The target is the very short patch repair endonuclease from Rhodanobacter.

Target sequence: MADTLSREQRSMAMSRIRSRDTTPELLVRRAFWSEGLRFRLHARNLPGRPDIVLRRWNAAVFVHGCFWHRHEGCPLFRLPATRPEFWEPKLQANQRRDARAIHELSEAGWRVLVVWECALKWDVEVAGAQAVSWIRRQSGSAELLRSGSSIVMNPLVPES

Starting minibinder sequence: MSEEEKLAGVAEVADLIRAMAKFGPQLMSEKKVEKLAEKIGISAEELREDLEVFYRALRGTSDPEDREEKIAEFMKPMEEYVLKR

In silico complex, binder last:
Amino acid sequence: MADTLSREQRSMAMSRIRSRDTTPELLVRRAFWSEGLRFRLHARNLPGRPDIVLRRWNAAVFVHGCFWHRHEGCPLFRLPATRPEFWEPKLQANQRRDARAIHELSEAGWRVLVVWECALKWDVEVAGAQAVSWIRRQSGSAELLRSGSSIVMNPLVPES
Amino acid sequence: MSEEEKLAGVAEVADLIRAMAKFGPQLMSEKKVEKLAEKIGISAEELREDLEVFYRALRGTSDPEDREEKIAEFMKPMEEYVLKR
């Protein structure tokens, strides 16, 4: 009993720190690891530098923050009120770069999954399970997002 | 407010962003934001919006080198904006 309060205090403090600092990428990595999937991180030699690469599954995974990657129609994306003349072209350029990277990976024979932050924030367990299922089913390139009150997986349209 | 003082304030914004990325956005206190906004010559509401945007832009970035690149990109237009005012 002697340090139960201290342990609870430490656990609560660490939980709040981890919750605030937990990135979408870490959430996906945890889901893959817990299901026995093995991967490599930040493959700088591949188009777009995928966040997670699962070579056994021929899969390249991007974990996209909805703001930085300009997720159209998403409640987590809002063009900033300040400095829109900087942000709008920057975010549009990010979209074009993302589309080009997905196209190049597809031409090189990779399956691409984009996991959007909104899916992870809405229901991390469902989003993680769907990402794992996508890896194992060896499905074609897709994106995983929140739509209304649901997590949905849509096929990716190749960048032209 | 001199241009040197404004640029020093922008450097403090970059340091705050780095701290927020490491320890969380709770480091963006009302008083800190008000003081820093006065130093750089913009409203506290504008600076709070900028900081929230920067933090959200960095949340998906786990690579330290990429994070510093983004911060540098954020600071350029902020310096330009602050110096025009």

All structures and outcomes described here were computed from models of the binding interface, not measured.

The first variant was Glu3→Asp + Pro64→Glu. In the starting binder, neither Glu3 in helix 1 nor Pro64 in the loop between helices 3 and 4 touched the target consistently. The variant ranked better and became the current lead. The new residues made no lasting contact either, but the binder settled differently. Its Glu46 and Glu49 came against target Ala81, and its Asp50 hydrogen-bonded to that alanine's backbone while giving up a salt bridge to target Arg83. Binder Glu49 also left target Thr82, and binder Val53 left target Trp87. The gain may have come from this reseating, though neither swap can be credited individually.

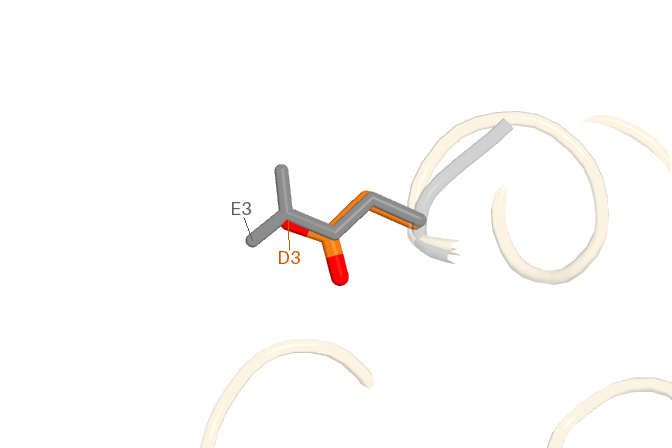
Glu3→Asp, with the earlier binder laid onto the new pose, the old side chain gray and the new one orange; target residues, blue in close-ups, are too distant to appear here. In every panel, a dashed line is a polar contact in that particular model; the description keeps to bonds found in a majority of the models.

Next came Glu49→His in helix 3, where the glutamate had rested against target Ala81. This variant was predicted to bind more tightly, and the swap was carried forward. The histidine lay against target Arg78, Pro80 and Ala81 and hydrogen-bonded to the backbone of Leu79. Nearby, binder Asp50 closed in on target Ala81 and binder Glu52 formed a salt bridge with target Arg78, although binder Arg56 also approached that positive charge. A compact ring that offers both a flat face and a hydrogen-bonding nitrogen probably suited this target loop, with its proline and accessible backbone.

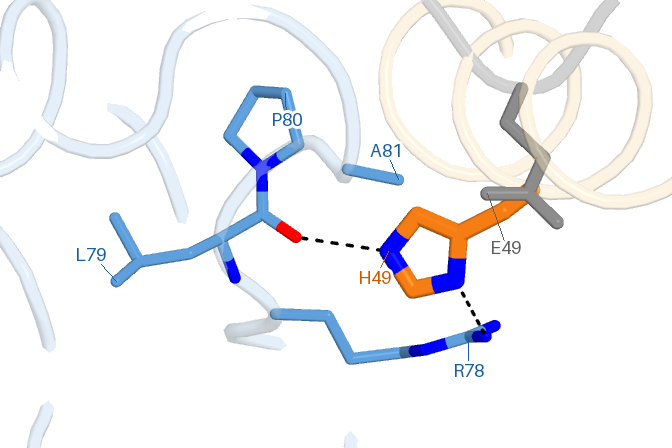
Glu49→His beside target Arg78, Leu79, Pro80 and Ala81.

Gly60→Phe + Phe74→Leu altered two helices. Binder Gly60, at the end of helix 3, had only grazed target Asp21, Thr22 and Thr23, while Phe74 in helix 4 sat on the target's aromatic patch of Phe67, Trp68 and Trp87. Predicted affinity was essentially unchanged, so the current lead stayed. Phe60 reached target Pro24, His64, Gly65 and Glu117, Leu74 kept the same aromatic partners, and binder Glu73 leaned against target Lys90. Either the added contact was worth little, or the swaps offset each other.

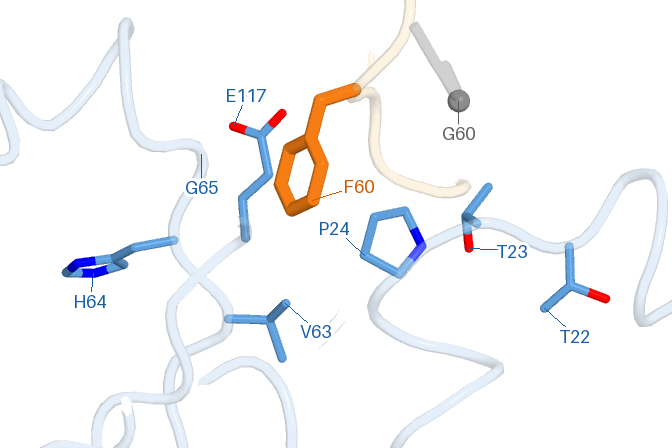
Gly60→Phe among target Thr22, Thr23, Pro24, Val63, His64, Gly65 and Glu117.

In His49→Trp + Val53→Asp, both swaps fell in helix 3. Binder His49 had held the target loop from Arg78 to Ala81, and Val53 had touched target Phe67 and Arg78. The variant ranked far worse and could not be placed reliably on the target, leaving no new contacts to interpret. Tryptophan may have been too bulky for the histidine's site, and burying a carboxylate beside a phenylalanine ring is usually costly. Either could have been responsible.

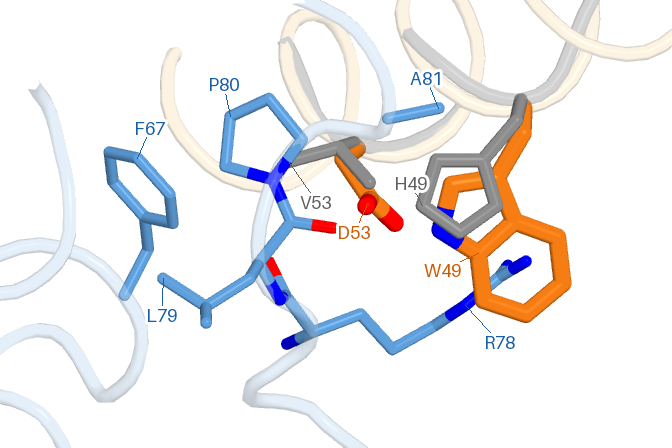
His49→Trp + Val53→Asp laid onto the earlier design's pose, with target Phe67 and Arg78 through Ala81.

Arg59→Gln + Gly60→Phe changed neighbours at the end of helix 3. Binder Arg59 had sat near the similarly charged target Lys121, and Gly60 had skimmed target Asp21 through Thr23. The variant ranked level with the current lead and was not kept. Gln59 only brushed target Pro24 and Lys121, and Phe60 found the same partners as before. Binder Arg56 now touched target Leu76 and approached Lys121, so one repulsion may have replaced another. Once again, a larger contact surface at position 60 came with no net gain.

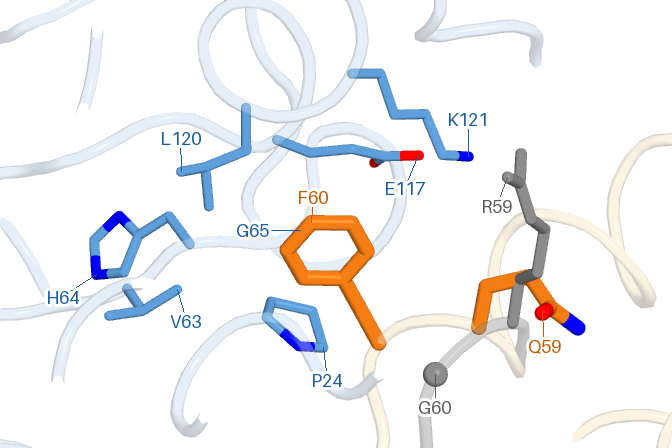
Arg59→Gln + Gly60→Phe, with the earlier binder laid onto the new pose, near target Pro24, His64, Gly65, Glu117 and Lys121.

Phe74→Val, on its own, replaced the binder ring that lay against target Phe67, Trp68 and Trp87. It was predicted to bind about as tightly as the current lead, which was retained. Valine still met target Trp68 and Trp87 but fell short of Phe67, and elsewhere binder Arg59 gained a salt bridge with target Asp21. The aromatic patch apparently did not require an aromatic partner at position 74, although the new ion pair might have masked a small loss.

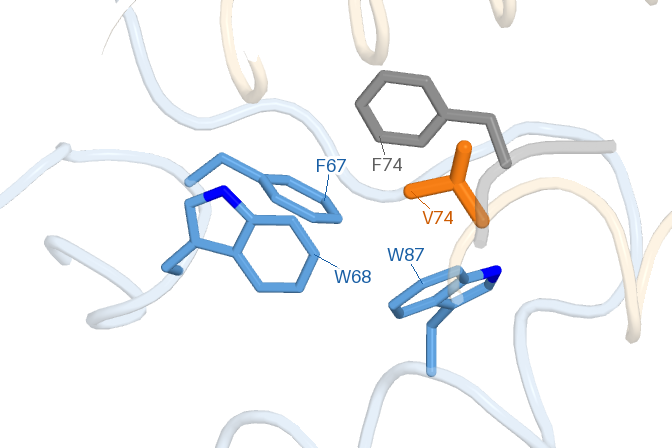
Phe74→Val facing target Phe67, Trp68 and Trp87.

Glu52→Arg + Val53→Phe involved the part of helix 3 facing target Arg78. Binder Glu52 had formed a salt bridge with that arginine, and Val53 had touched both it and target Phe67. Predicted affinity was lower. Arg52 found no consistent partner, and Phe53 lay against target Leu76, Phe77 and Arg78 as the binder moved. Binder Phe54 picked up target Phe67 and binder Arg56 drew away from target Arg78, but binder Pro77 lost its backbone hydrogen bond to target Arg83. Both the charge reversal and displacement by the larger ring are plausible causes.

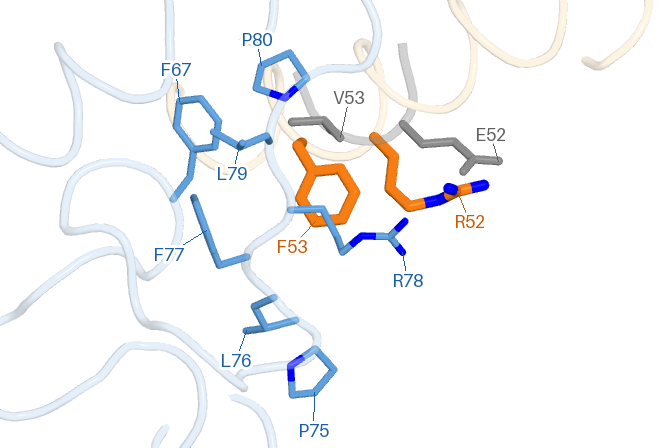
Glu52→Arg + Val53→Phe with target Phe67 and the stretch from Pro75 to Pro80.

Arg59→Thr + Phe74→Leu replaced the binder arginine near target Lys121 and the phenylalanine on the target's aromatic patch. The variant was predicted to bind more tightly and took over as the current lead. Thr59 made only glancing contact with target Pro24 and Lys121, while Leu74 still reached target Phe67, Trp68 and Trp87. Binder Glu73 settled against target Lys90, and binder Phe54 lost touch with target Trp87. Relief of charge repulsion and a good leucine fit may both have helped. However, Leu74 and an uncharged residue 59 had each brought no gain alongside Phe60, so the credit belongs to the pair.

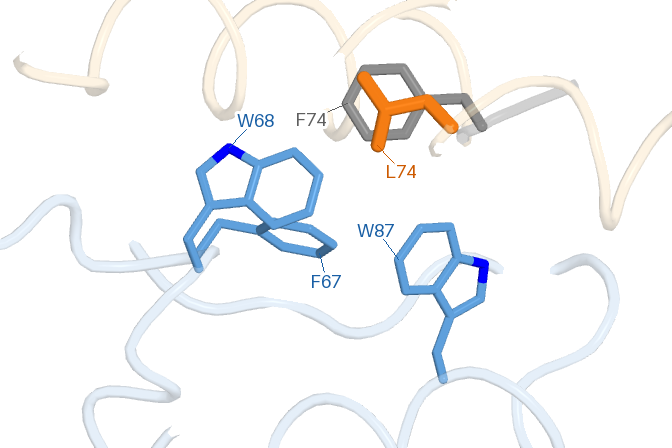
Phe74→Leu facing target Phe67, Trp68 and Trp87.

Glu46→Phe + His49→Val followed, in helix 3. Binder Glu46 had touched target Ala81, and His49 had combined contacts to target Arg78, Pro80 and Ala81 with its hydrogen bond to the Leu79 backbone. This variant ranked worse. Phe46 reached only the same alanine, and Val49 kept target Arg78 and Ala81 but lost Pro80 and the hydrogen bond. Binder Asp50 also eased off target Ala81, and the salt bridge from binder Glu52 to target Arg78 disappeared. This largely reversed what the histidine had brought, which suggests that its removal mattered, though Phe46 may have contributed.

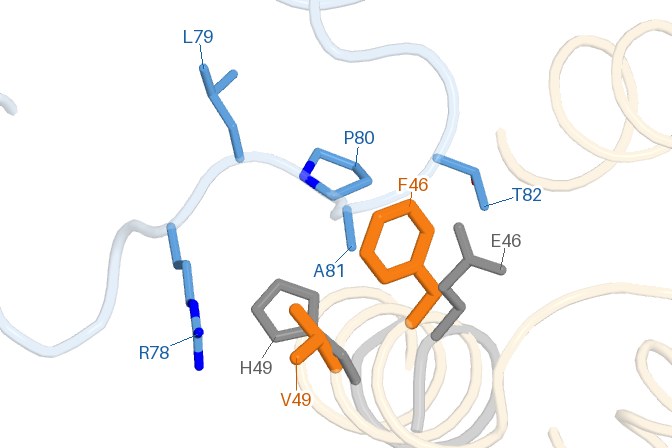
Glu46→Phe + His49→Val along the target loop from Arg78 to Thr82.

Gln26→Asn + Asp50→Glu changed each side chain by one methylene. Binder Gln26, in a loop, had no regular partner, whereas Asp50 in helix 3 nestled against target Pro80, Ala81 and Thr82, hydrogen-bonding to the backbone of Ala81 and Thr82 and to the threonine's side chain. Predicted affinity was far lower, and the modelling gave no trustworthy arrangement of the complex. Position 50 is the likelier cause, though it was not changed alone. Hydrogen bonds to a backbone demand precise geometry, and a longer side chain could have carried the same charge out of register.

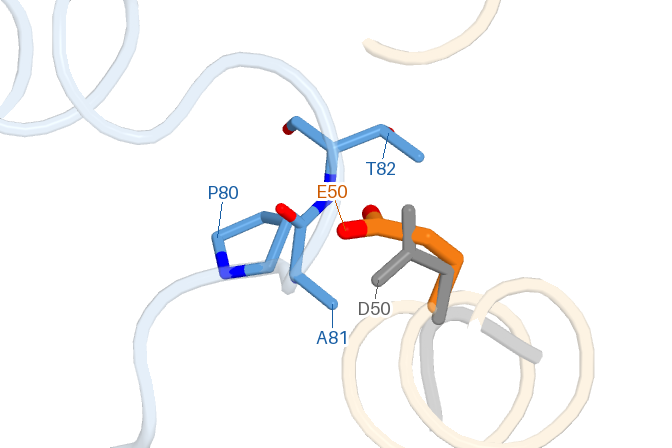
Asp50→Glu laid onto the earlier design's pose, beside target Pro80, Ala81 and Thr82.

In Leu27→Gln + Glu73→Lys, the binder's loop residue Leu27 had made no persistent contact, while Glu73 in helix 4 had touched target Trp68 and formed a salt bridge with Lys90. The variant was predicted to bind more weakly. Gln27 remained unengaged, and Lys73 merely brushed target Trp68 and Trp87. A new hydrogen bond from binder His49 to target Arg78 did not make up the difference. Losing the acidic partner of target Lys90 is the simplest explanation, although an indirect effect of Gln27 cannot be excluded.

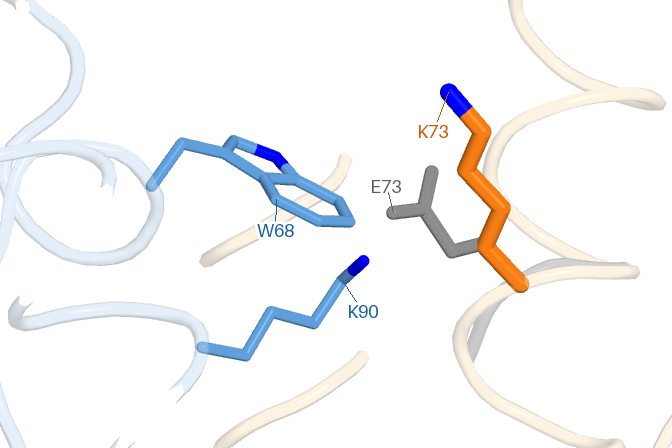
Glu73→Lys near target Trp68 and Lys90.

Arg67→His changed a helix 4 residue that had no stable contact with the target. The ranking hardly moved, and the current lead stood. The histidine was likewise unengaged, so this position probably contributed little. The hydrogen bond between binder His49 and target Arg78 appeared again, without evident benefit.

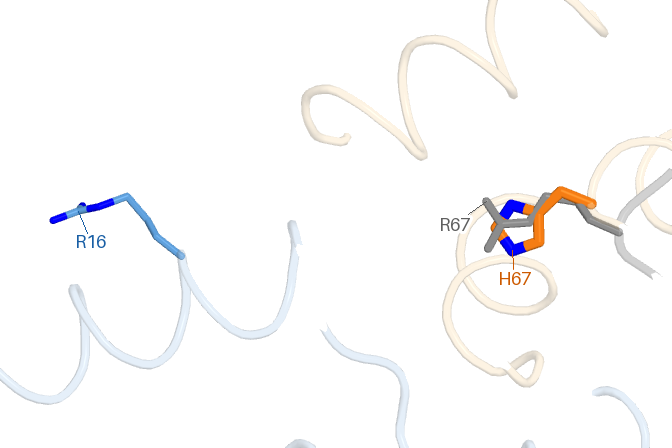
Arg67→His with target Arg16.

Val53→Trp + Thr61→Trp came next. Binder Val53 had fitted against target Phe67, Arg78 and Pro80, and Thr61, in the loop after helix 3, had lightly touched target Thr23, Pro24 and Trp68. The variant was predicted to bind far more weakly. Trp61 met target Trp68, but Trp53 lay against target Leu76, Phe77 and Arg78, the binder was repositioned, and its Glu52 lost the salt bridge to target Arg78. Phenylalanine at 53 had gone to the same place, suggesting that the valine's niche could not take a large ring, although both variants carried a second swap.

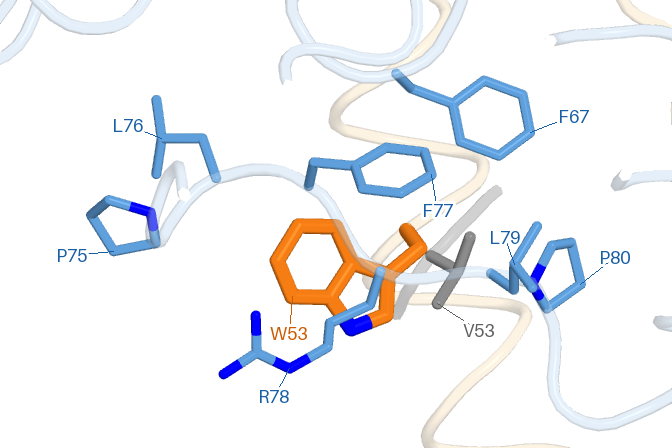
Val53→Trp with target Phe67 and the stretch from Pro75 to Pro80.

Phe54→Met replaced a helix 3 ring that rested on target Pro80. Predicted affinity stayed about the same, and the swap was not adopted. The methionine made no sustained contact with the target, which implies that the ring's contact had been dispensable.

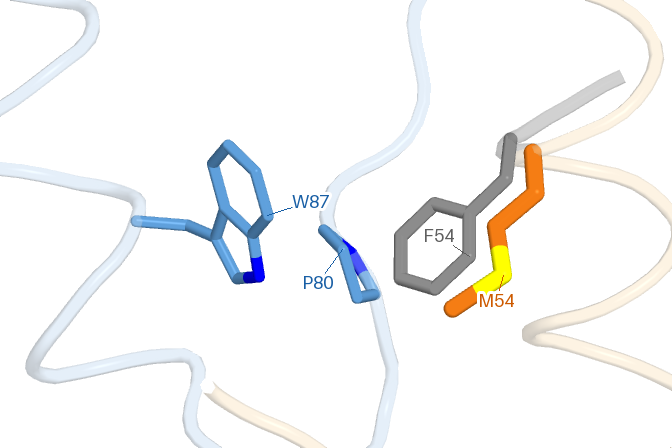
Phe54→Met near target Pro80 and Trp87.

Phe23→Ala + Lys70→Phe altered helices 1 and 4. The backbone of binder Phe23 had hydrogen-bonded to target Arg20, and Lys70 had lain against target Trp68. The variant ranked on a par with the current lead, which stayed in place. Ala23 lost the contact, while Phe70 still met target Trp68. Binder Ser62 gained a backbone hydrogen bond to target Thr23, and binder Leu74 slipped off target Phe67. These small changes may have balanced, with a ring serving about as well as lysine's aliphatic stem against the tryptophan.

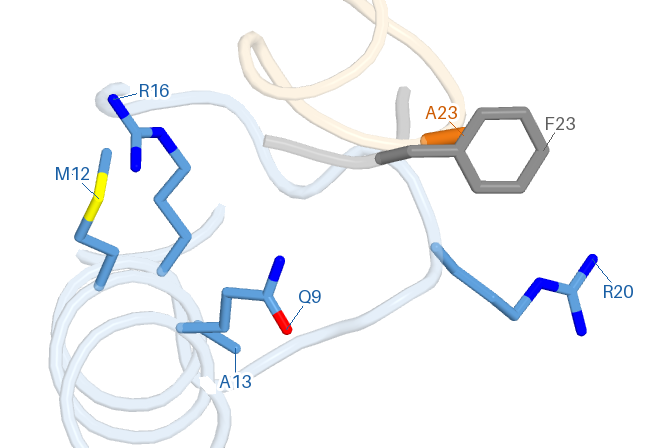
Phe23→Ala with target Gln9, Met12, Ala13, Arg16 and Arg20.

The best design overall carried Glu3→Asp + Glu49→His + Arg59→Thr + Pro64→Glu + Phe74→Leu. It ranked far better than the starting binder, and its interface was predicted with confidence.

Final sequence: MSDEEKLAGVAEVADLIRAMAKFGPQLMSEKKVEKLAEKIGISAEELRHDLEVFYRALTGTSDEEDREEKIAELMKPMEEYVLKR

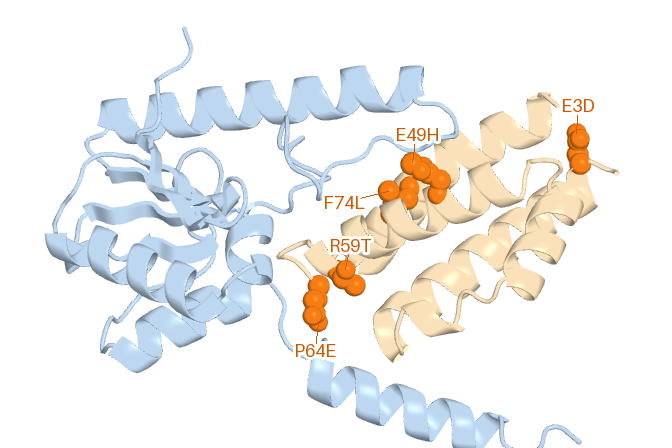
The whole final complex, with the target pale blue, the binder pale orange and the side chains that differ from the start shown as orange spheres.

Taken together, the predictions favor a binder whose helix 3 closely fits the target loop from Arg78 to Thr82. That means histidine at binder position 49, the only gain traced to a single swap, and a short aspartate at 50, both hydrogen-bonding to the target's backbone. An acid at binder position 52 pairs with target Arg78, and a small hydrophobic residue at 53 fits against target Phe67 and Pro80.

On the target's aromatic patch, the predictions favor nonpolar contact, supplied by binder Ala57, Leu74 and the stem of Lys70, with no need for a ring at 74. Around it, binder Glu73 and Glu80 pair with target Lys90 and Arg83, respectively. Binder Pro77 lies against target Arg83, Phe86 and Trp87, and binder Tyr81 against target Thr82 and Arg83, although binder positions 57, 77, 80 and 81 were never varied. A neutral threonine at binder position 59 was favored in combination with Leu74.

The changes to avoid in the binder, all inferred from paired swaps, are positive charges at 52 or 73, a longer acid at 50, tryptophan or valine at 49, and a large ring or an acid at 53. Added aromatic bulk at 60 or 70 brought no predicted gain in the pairs tried. In these models, matching the target's charges and the shape of its loop counted for more than covering extra surface.